KapB is a kinase-associated protein from Bacilli, and the chain used here may be a single domain of it. The site approached by the nanobody joined the target's amino terminus to a stretch much further along the chain, forming an acidic surface made mostly of loops. All structures and outcomes here were computed, and no statement about binding was tested by experiment.

Target sequence: MAEFEKGALVKAHYKTGIYVGEVVEDRNRFYLVKILAVDKHPMQGDLHNPGQTEDVFFHQRKALSFNEKANVQKEAVHPFEEDTVPDYEASLKQAVEKLKTKLTRRETEFNQNAKQQLEDLESQYFKS

Starting nanobody: EVQLVESGGGLVQAGDSLRLSCTASGRDIDDYATAWFRQAPGKEREFVSVIRHKYRIRDYADSVRGRFSISADSAKNTVYLQMNSLKPEDTAVYYCAVDVSKSGGLSRKAEKYSHWGQGTQVTVSS

Co-folded model of the target and the binder:
């Protein structure tokens, strides 16, 4: 298995989101990863009952914040292969827009509810 | 074009340490993966270790993990293989090789490596 050094730039899959980050510490089965950008915004809704909205609490999930540290399973950590790390706020805006576009492609009740949660999060992320 | 020169091989006794160097010319070591392979007489070439210095990622064959360490010095355009606790089984010609692909991944497969050094002999006596 490949080994990331402290300071390595990585893509980390964490709780349905994908982030750009820096390896801070090797913790046996995990890397402690400091979050630098958002590549993919976390999915909205109940992950145990995908696509179901009836009689299910619809969960809202925030993206991890800039410089937040998360324990990521080593198998979910991959090389960051781009030349520059995106600005965090710009990456978050782009990740939100990308997910909204995906949710708009099909007019399902699940997608409408997920989009509503994402729009609520958007107002929280980008307060005037 | 990448040209590779290995050095640091020699005859040592079991338990000794030795450091191999692979100096590259023509291209920056940050642009590619650099690996060590070895071939003992009568055996197939086998993977030892690889580094992508730009991405701070390394890999080791299980037979050398914990004993060997791969590193790089960008200022000297050189990759090192520090070999500790050497065993007679480590006796081989050691080759450095580069994978010029732009991927951030690592490969253990010799066929992924397009440029090879001439090799340096390491002999470990009992």
């Amino acid at each position: 298995m490949a080994e990331f050094e402290k300071g390595a730039l990585v893509k980390a899959h964490y709780k349905t989101g994908i982030y750009v980050g820096e390896v801070v510490e090797d913790r046996n089965r995990f890397y402690l990863v400091k979050i630098l950008a958002v590549d993919k915004h976390p999915m909205q809704g109940d992950l145990h009952n995908p696509g179901q909205t009836e009689d299910v609490f619809f969960h809202q999930r925030k993206a991890l914040s800039f410089n937040e540290k998360a324990n990521v399973q080593k198998e979910a950590v991959h090389p960051f292969e781009e030349d520059t790390v995106p600005d965090y706020e710009a990456s978050l805006k782009q990740a939100v827009e990308k997910l909204k576009t995906k949710l708009t492609r099909r007019e399902t009740e699940f997608n409408q509810n997920a989009k509503q949660q994402l729009e609520d999060l958007e107002s929280q992320y980008f307060k005037s | 074009e990448v040209q590779l020169v290995e050095s640091g091989g020699g005859l040592v006794q079991a338990g000794d340490s030795l450091r191999l160097s692979c100096t590259a010319s023509g291209r920056d070591i940050d642009d590619y993966a650099t690996a060590w392979f070895r071939q003992a007489p009568g055996k197939e070439r086998e993977f030892v270790s690889v580094i992508r210095h730009k991405y701070r990622i390394r890999d080791y064959a299980d037979s050398v993990r914990g004993r060997f360490s791969i590193s790089a010095d960008s200022a000297k355009n050189t990759v090192y293989l520090q070999m500790n606790s050497l065993k007679p089984e480590d006796t081989a010609v050691y080759y450095c090789a580069v994978d010029v692909s732009k991927s951030g991944g690592l490969s253990r497969k010799a066929e992924k490596y397009s440029h090879w050094g001439q090799g340096t002999q390491v002999t470990v006596s009992s």

Residues are numbered sequentially along each chain, without an antibody numbering scheme. The target's site ran from Met1 to Ala8 and from Pro79 to Asp83, with only Gly7, Ala8 and Pro79 in strands. The nanobody's CDR2, including residues 54 to 59, lay across both segments. Its Lys54 formed a salt bridge with target Asp83, framework Arg65 paired with target Glu3, and Gly104 of CDR3 hydrogen-bonded to target Glu81. Each step mutated the best design so far, called the parent sequence.

The first step changed tyrosine 55 to valine, and the model rated the variant less likely to bind. The tyrosine had rested against target Phe80 and Glu81, whereas the valine variant could not be placed reliably. A short, branched side chain may have lacked the reach to meet these residues.

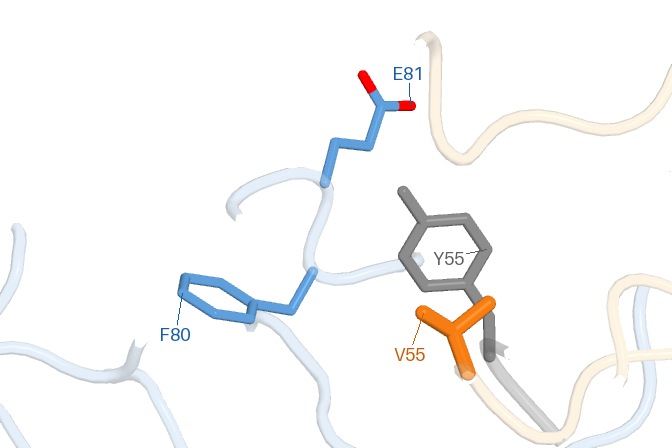
Tyrosine 55 to valine beside target Phe80 and Glu81, with the old side chain gray, the new one orange and target residues blue. In every panel, a dashed line is a polar contact in that particular model; only those that persist from model to model count as bonds in the text.

Glycine 105 to arginine, in CDR3, made binding more likely by the model and was carried forward. The glycine had only grazed target Glu81, and the arginine held no steady contact, so the contacts did not explain the gain. Added positive charge near an acidic surface was one possible cause.

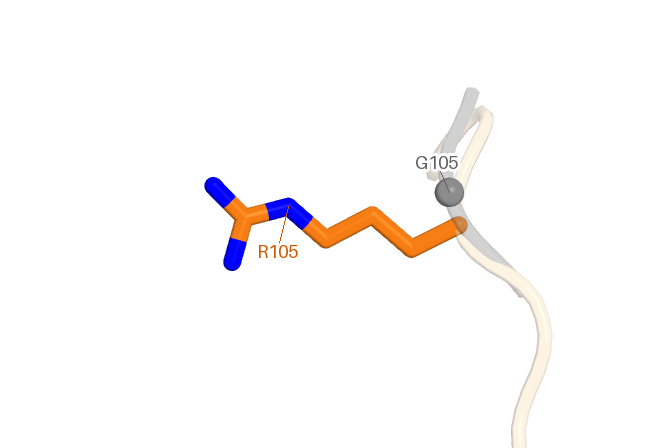
Glycine 105 to arginine, with no target residue close enough to be drawn.

With arginine 56 to isoleucine, predicted binding became far less likely. Arg56 had made a backbone-to-backbone hydrogen bond with target Glu5 and lain against Glu5, Gly7 and Ala8. The variant had no dependable placement. Isoleucine can make the same backbone bond, which suggested that the arginine side chain itself mattered.

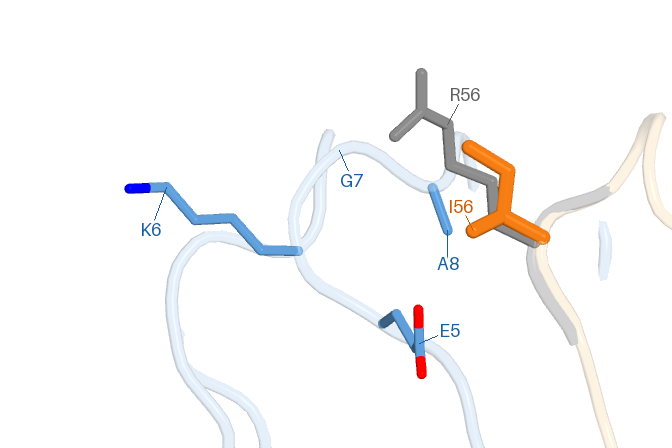
Arginine 56 to isoleucine, with target Glu5, Lys6, Gly7 and Ala8.

Aspartate 59 to asparagine left the nanobody much less likely to bind, by the model. Asp59 had sat against target Ala2, and the variant's position was uncertain. Since the mutation removed a charge with little change in size, the carboxylate appeared important, perhaps because the target's positive amino terminus lay nearby.

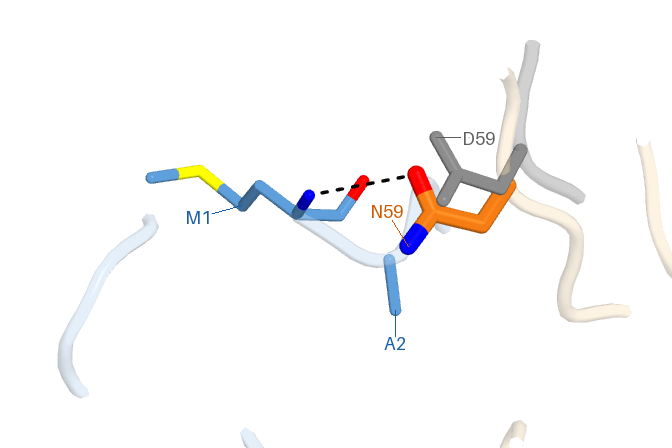
Aspartate 59 to asparagine, with target Met1 and Ala2.

The next step combined arginine 56 to methionine, aspartate 59 to tyrosine and serine 103 to glycine, and the modelled likelihood of binding fell sharply. No reliable complex emerged. The mutations removed the charged side chains facing target Glu5 and Ala2, along with a serine that brushed Glu81, and their effects could not be separated.

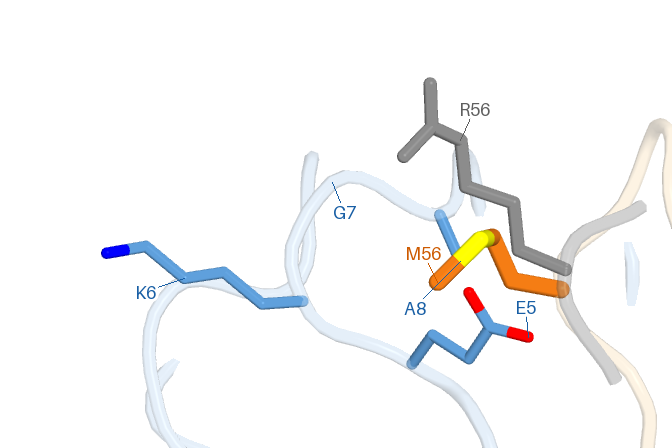
Arginine 56 to methionine, laid onto the earlier design's pose, with target Glu5, Lys6, Gly7 and Ala8.

Lysine 102 to phenylalanine gave a design the model judged less likely to bind. Neither residue kept steady contact with the target. The cause may have been indirect, such as lost positive charge or a change in the shape of CDR3.

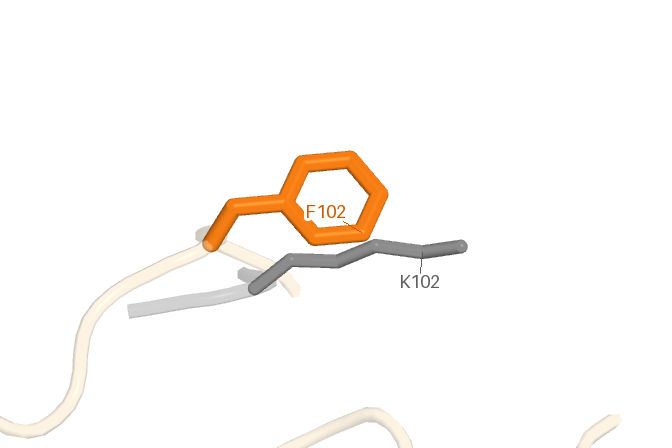
Lysine 102 to phenylalanine, with no target residue near enough to be shown.

When tyrosine 55 to lysine, arginine 58 to glutamine and leucine 106 to threonine were made together, binding was predicted to be far less likely. In the parent sequence, Tyr55 met target Phe80 and Glu81, while Leu106 skimmed Ala2. Arg58 bonded through its backbone to target Glu3 and formed a salt bridge with Glu5. Neutral glutamine could not keep that bridge, a plausible but unisolated reason that the variant found no settled position.

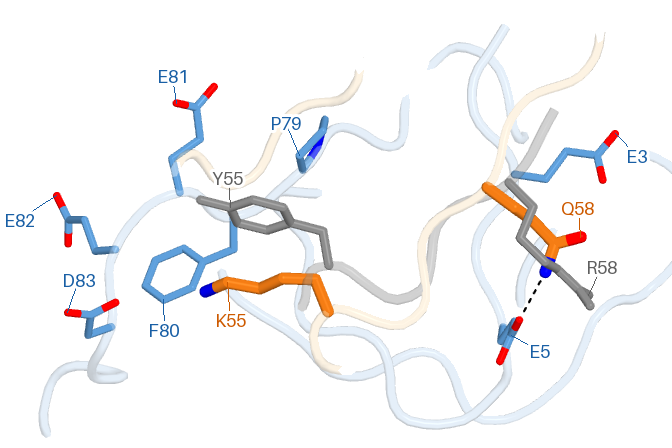
Arginine 58 to glutamine and tyrosine 55 to lysine, with target Glu3, Glu5 and Pro79 through Asp83.

Aspartate 59 to threonine was much less likely to bind in the model. The aspartate's contact with target Ala2 gave way to an uncertain placement. Like asparagine, threonine is small, polar and neutral, so polarity alone seemed insufficient here.

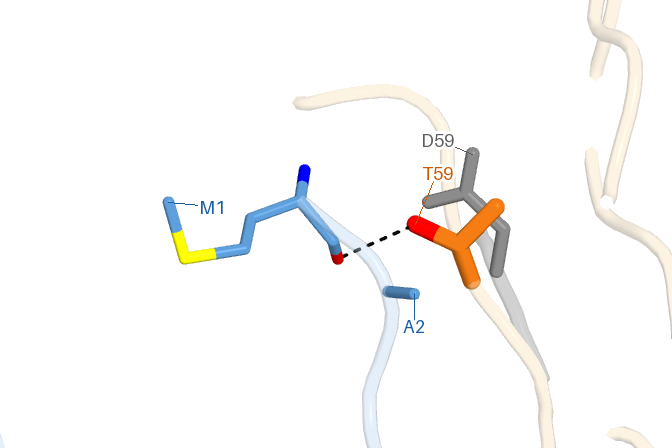
Aspartate 59 to threonine, with target Met1 and Ala2.

A step joining arginine 58 to tyrosine, aspartate 59 to phenylalanine and glycine 104 to methionine made binding far less likely, by the model. Aromatic rings replaced the Arg58 bridge to target Glu5 and the aspartate beside Ala2, and bulk was added where Gly104 had lightly touched Pro79 and Glu81. The variant could not be placed with confidence, and any of these mutations might have contributed.

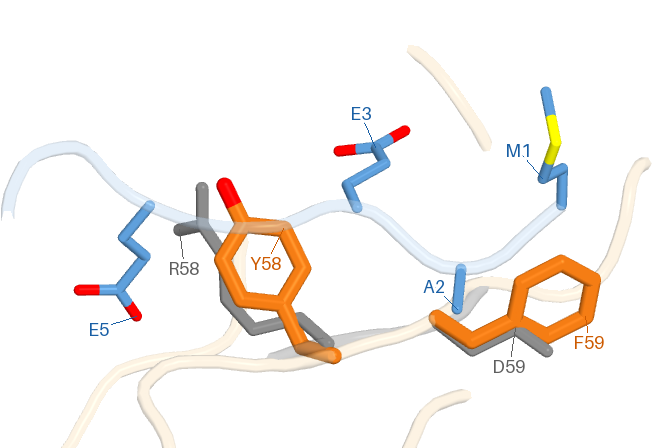
Arginine 58 to tyrosine and aspartate 59 to phenylalanine, laid onto the earlier design's pose, with target Met1, Ala2, Glu3 and Glu5.

For arginine 56 to asparagine, isoleucine 57 to phenylalanine and glycine 104 to serine, the computed likelihood of binding dropped steeply. The side chain along target Glu5, Gly7 and Ala8 was shortened, the one against Ala2 and Phe4 was enlarged, and the glycine near Glu81 gained a side chain. Lost reach or crowding could each have accounted for the absence of a reliable complex.

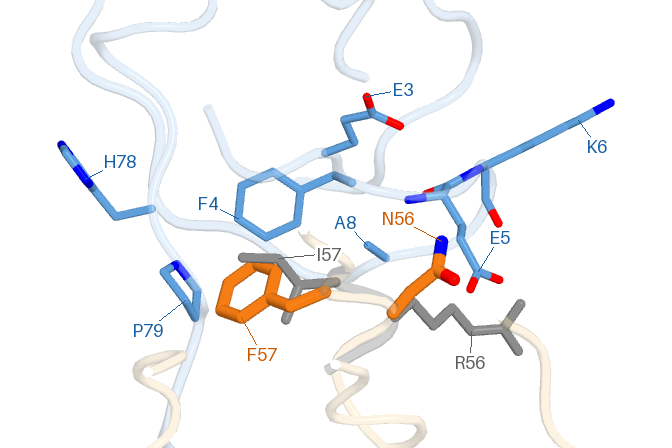
Arginine 56 to asparagine and isoleucine 57 to phenylalanine, laid onto the earlier design's pose, with target Glu3 through Lys6, Ala8, His78 and Pro79.

Tyrosine 55 to arginine was more likely to bind, by the model, and became the parent sequence. Where the ring had simply leaned on target Phe80 and Glu81, arginine hydrogen-bonded to the backbone of Phe80 and Glu82 and formed a salt bridge with Asp83. Its long, positive side chain, rich in hydrogen-bond donors, seemed well matched to this acidic loop. Nanobody Gly104 also gained a backbone-to-backbone bond with target Glu81, although Ile57 lost touch with Ala2 and Arg58 no longer nestled against Glu5.

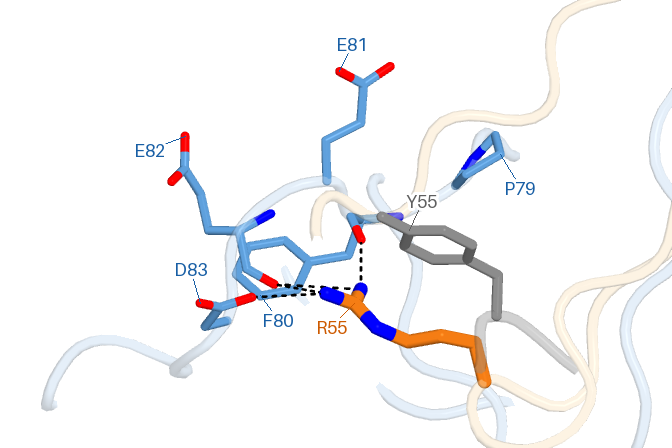
Tyrosine 55 to arginine, with target Pro79 through Asp83.

Changing arginine 55 to isoleucine made predicted binding much less likely. Isoleucine's side chain could supply neither the hydrogen bonds to target Phe80 and Glu82 nor the bridge to Asp83, and the placement became uncertain. As with valine, a branched hydrocarbon appeared ill suited to this loop.

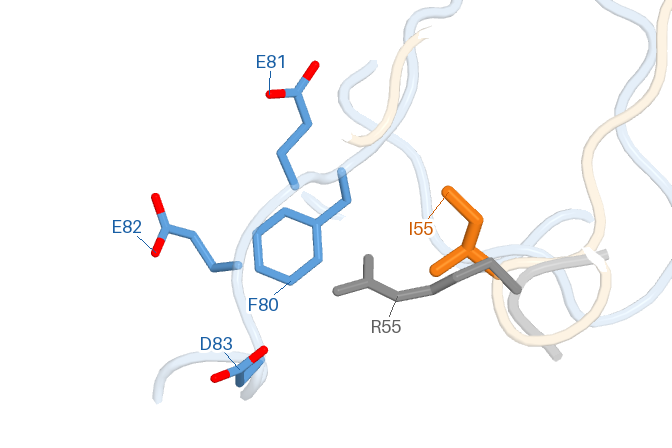
Arginine 55 to isoleucine, with target Phe80 through Asp83.

Arginine 56 to lysine, aspartate 59 to asparagine and serine 103 to tyrosine together produced a variant the model found far less likely to bind. Lysine kept the contacts with target Glu5, Gly7 and Ala8, but lacked a hydrogen bond that Arg56 made to the backbone of Lys6 in this parent sequence. Asn59 still met target Ala2, and Tyr103, like the serine, only brushed Glu81. Nanobody Arg58 settled back against Glu5, while Gly104 lost its bond to Glu81. The missing bonds may have mattered, but the asparagine mutation had already been costly alone.

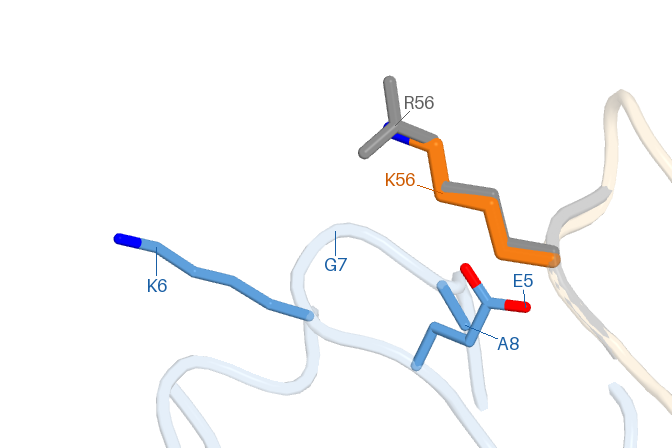
Arginine 56 to lysine, with target Glu5, Lys6, Gly7 and Ala8.

After arginine 105 to threonine, the nanobody was about as likely to bind as before, by the model, and the parent sequence was retained. Threonine sat against target Glu81, which arginine had only grazed, and nanobody Arg58 regained close contact with Glu5. Positive charge at 105 thus seemed dispensable, and the earlier gain may have owed more to replacing a flexible glycine.

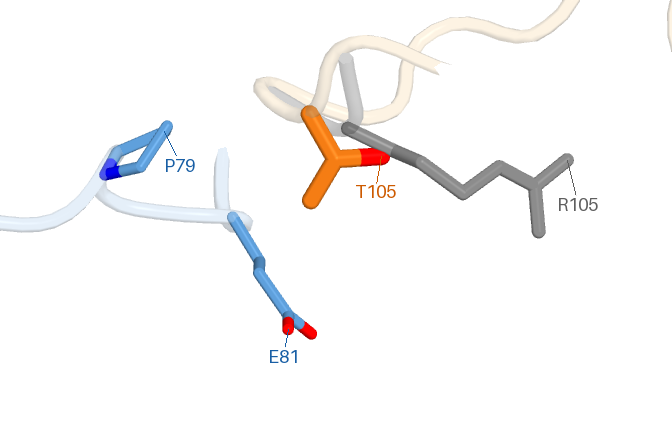
Arginine 105 to threonine, with target Pro79 and Glu81.

Isoleucine 57 to valine, serine 103 to threonine and arginine 108 to tyrosine jointly made binding more likely in the model, and all were kept. Valine preserved the contact with target Phe4. Thr103 hydrogen-bonded to the backbone of target Glu81, which the serine had merely approached, while Tyr108 gave up the arginine's faint contact with Met1. Nanobody Asp59 gained contact with Met1 and a hydrogen bond to the backbone of Ala2, and Arg105 closed against Glu81. Both ends of the interface appeared better seated, though no single mutation could be credited.

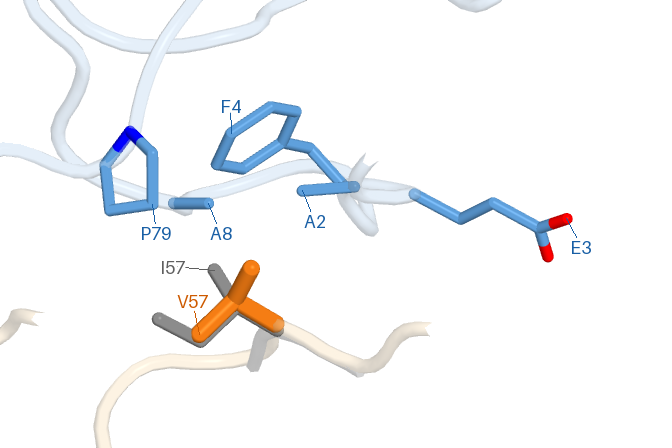
Isoleucine 57 to valine, with target Ala2, Glu3, Phe4, Ala8 and Pro79.

This design was the best overall, carrying Arg55, Val57, Thr103, Arg105 and Tyr108. Its interface was predicted with confidence, and by the model it was far more likely to bind than the starting nanobody.

Final nanobody: EVQLVESGGGLVQAGDSLRLSCTASGRDIDDYATAWFRQAPGKEREFVSVIRHKRRVRDYADSVRGRFSISADSAKNTVYLQMNSLKPEDTAVYYCAVDVSKTGRLSYKAEKYSHWGQGTQVTVSS

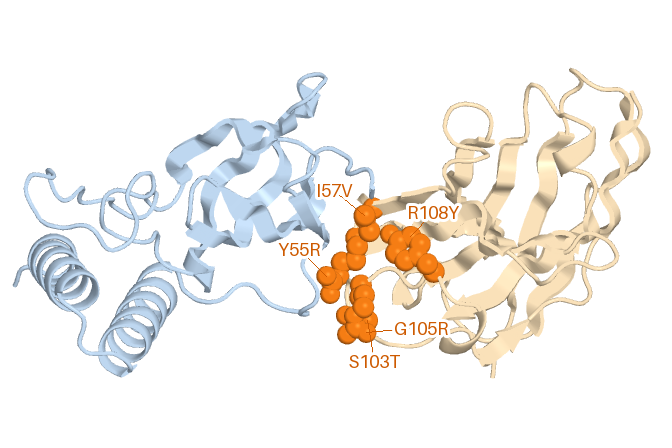
The whole final complex, with the target pale blue, the nanobody pale orange and the side chains that differ from the start as orange spheres.

The predictions favored a binder whose CDR2 paired backbone to backbone with the target's amino-terminal segment, with Arg56 bonded to Glu5 and Arg58 to Glu3. They favored arginine at 55 for the target loop from Phe80 to Asp83, and at 56 for its reach along Glu5 to Ala8. Arg58 and framework Arg65 supplied salt bridges to target Glu5 and Glu3, though neither was tested alone. A modest aliphatic residue at 57 suited target Phe4, and aspartate at 59 was preferred beside Met1 and Ala2. In CDR3, Thr103 and Gly104 bonded to the backbone of target Glu81, while position 105 accepted either threonine or arginine, which finally formed a salt bridge with that glutamate. The model disfavored branched hydrocarbons at 55 or 56, neutral replacements at 59, and phenylalanine in place of Lys102.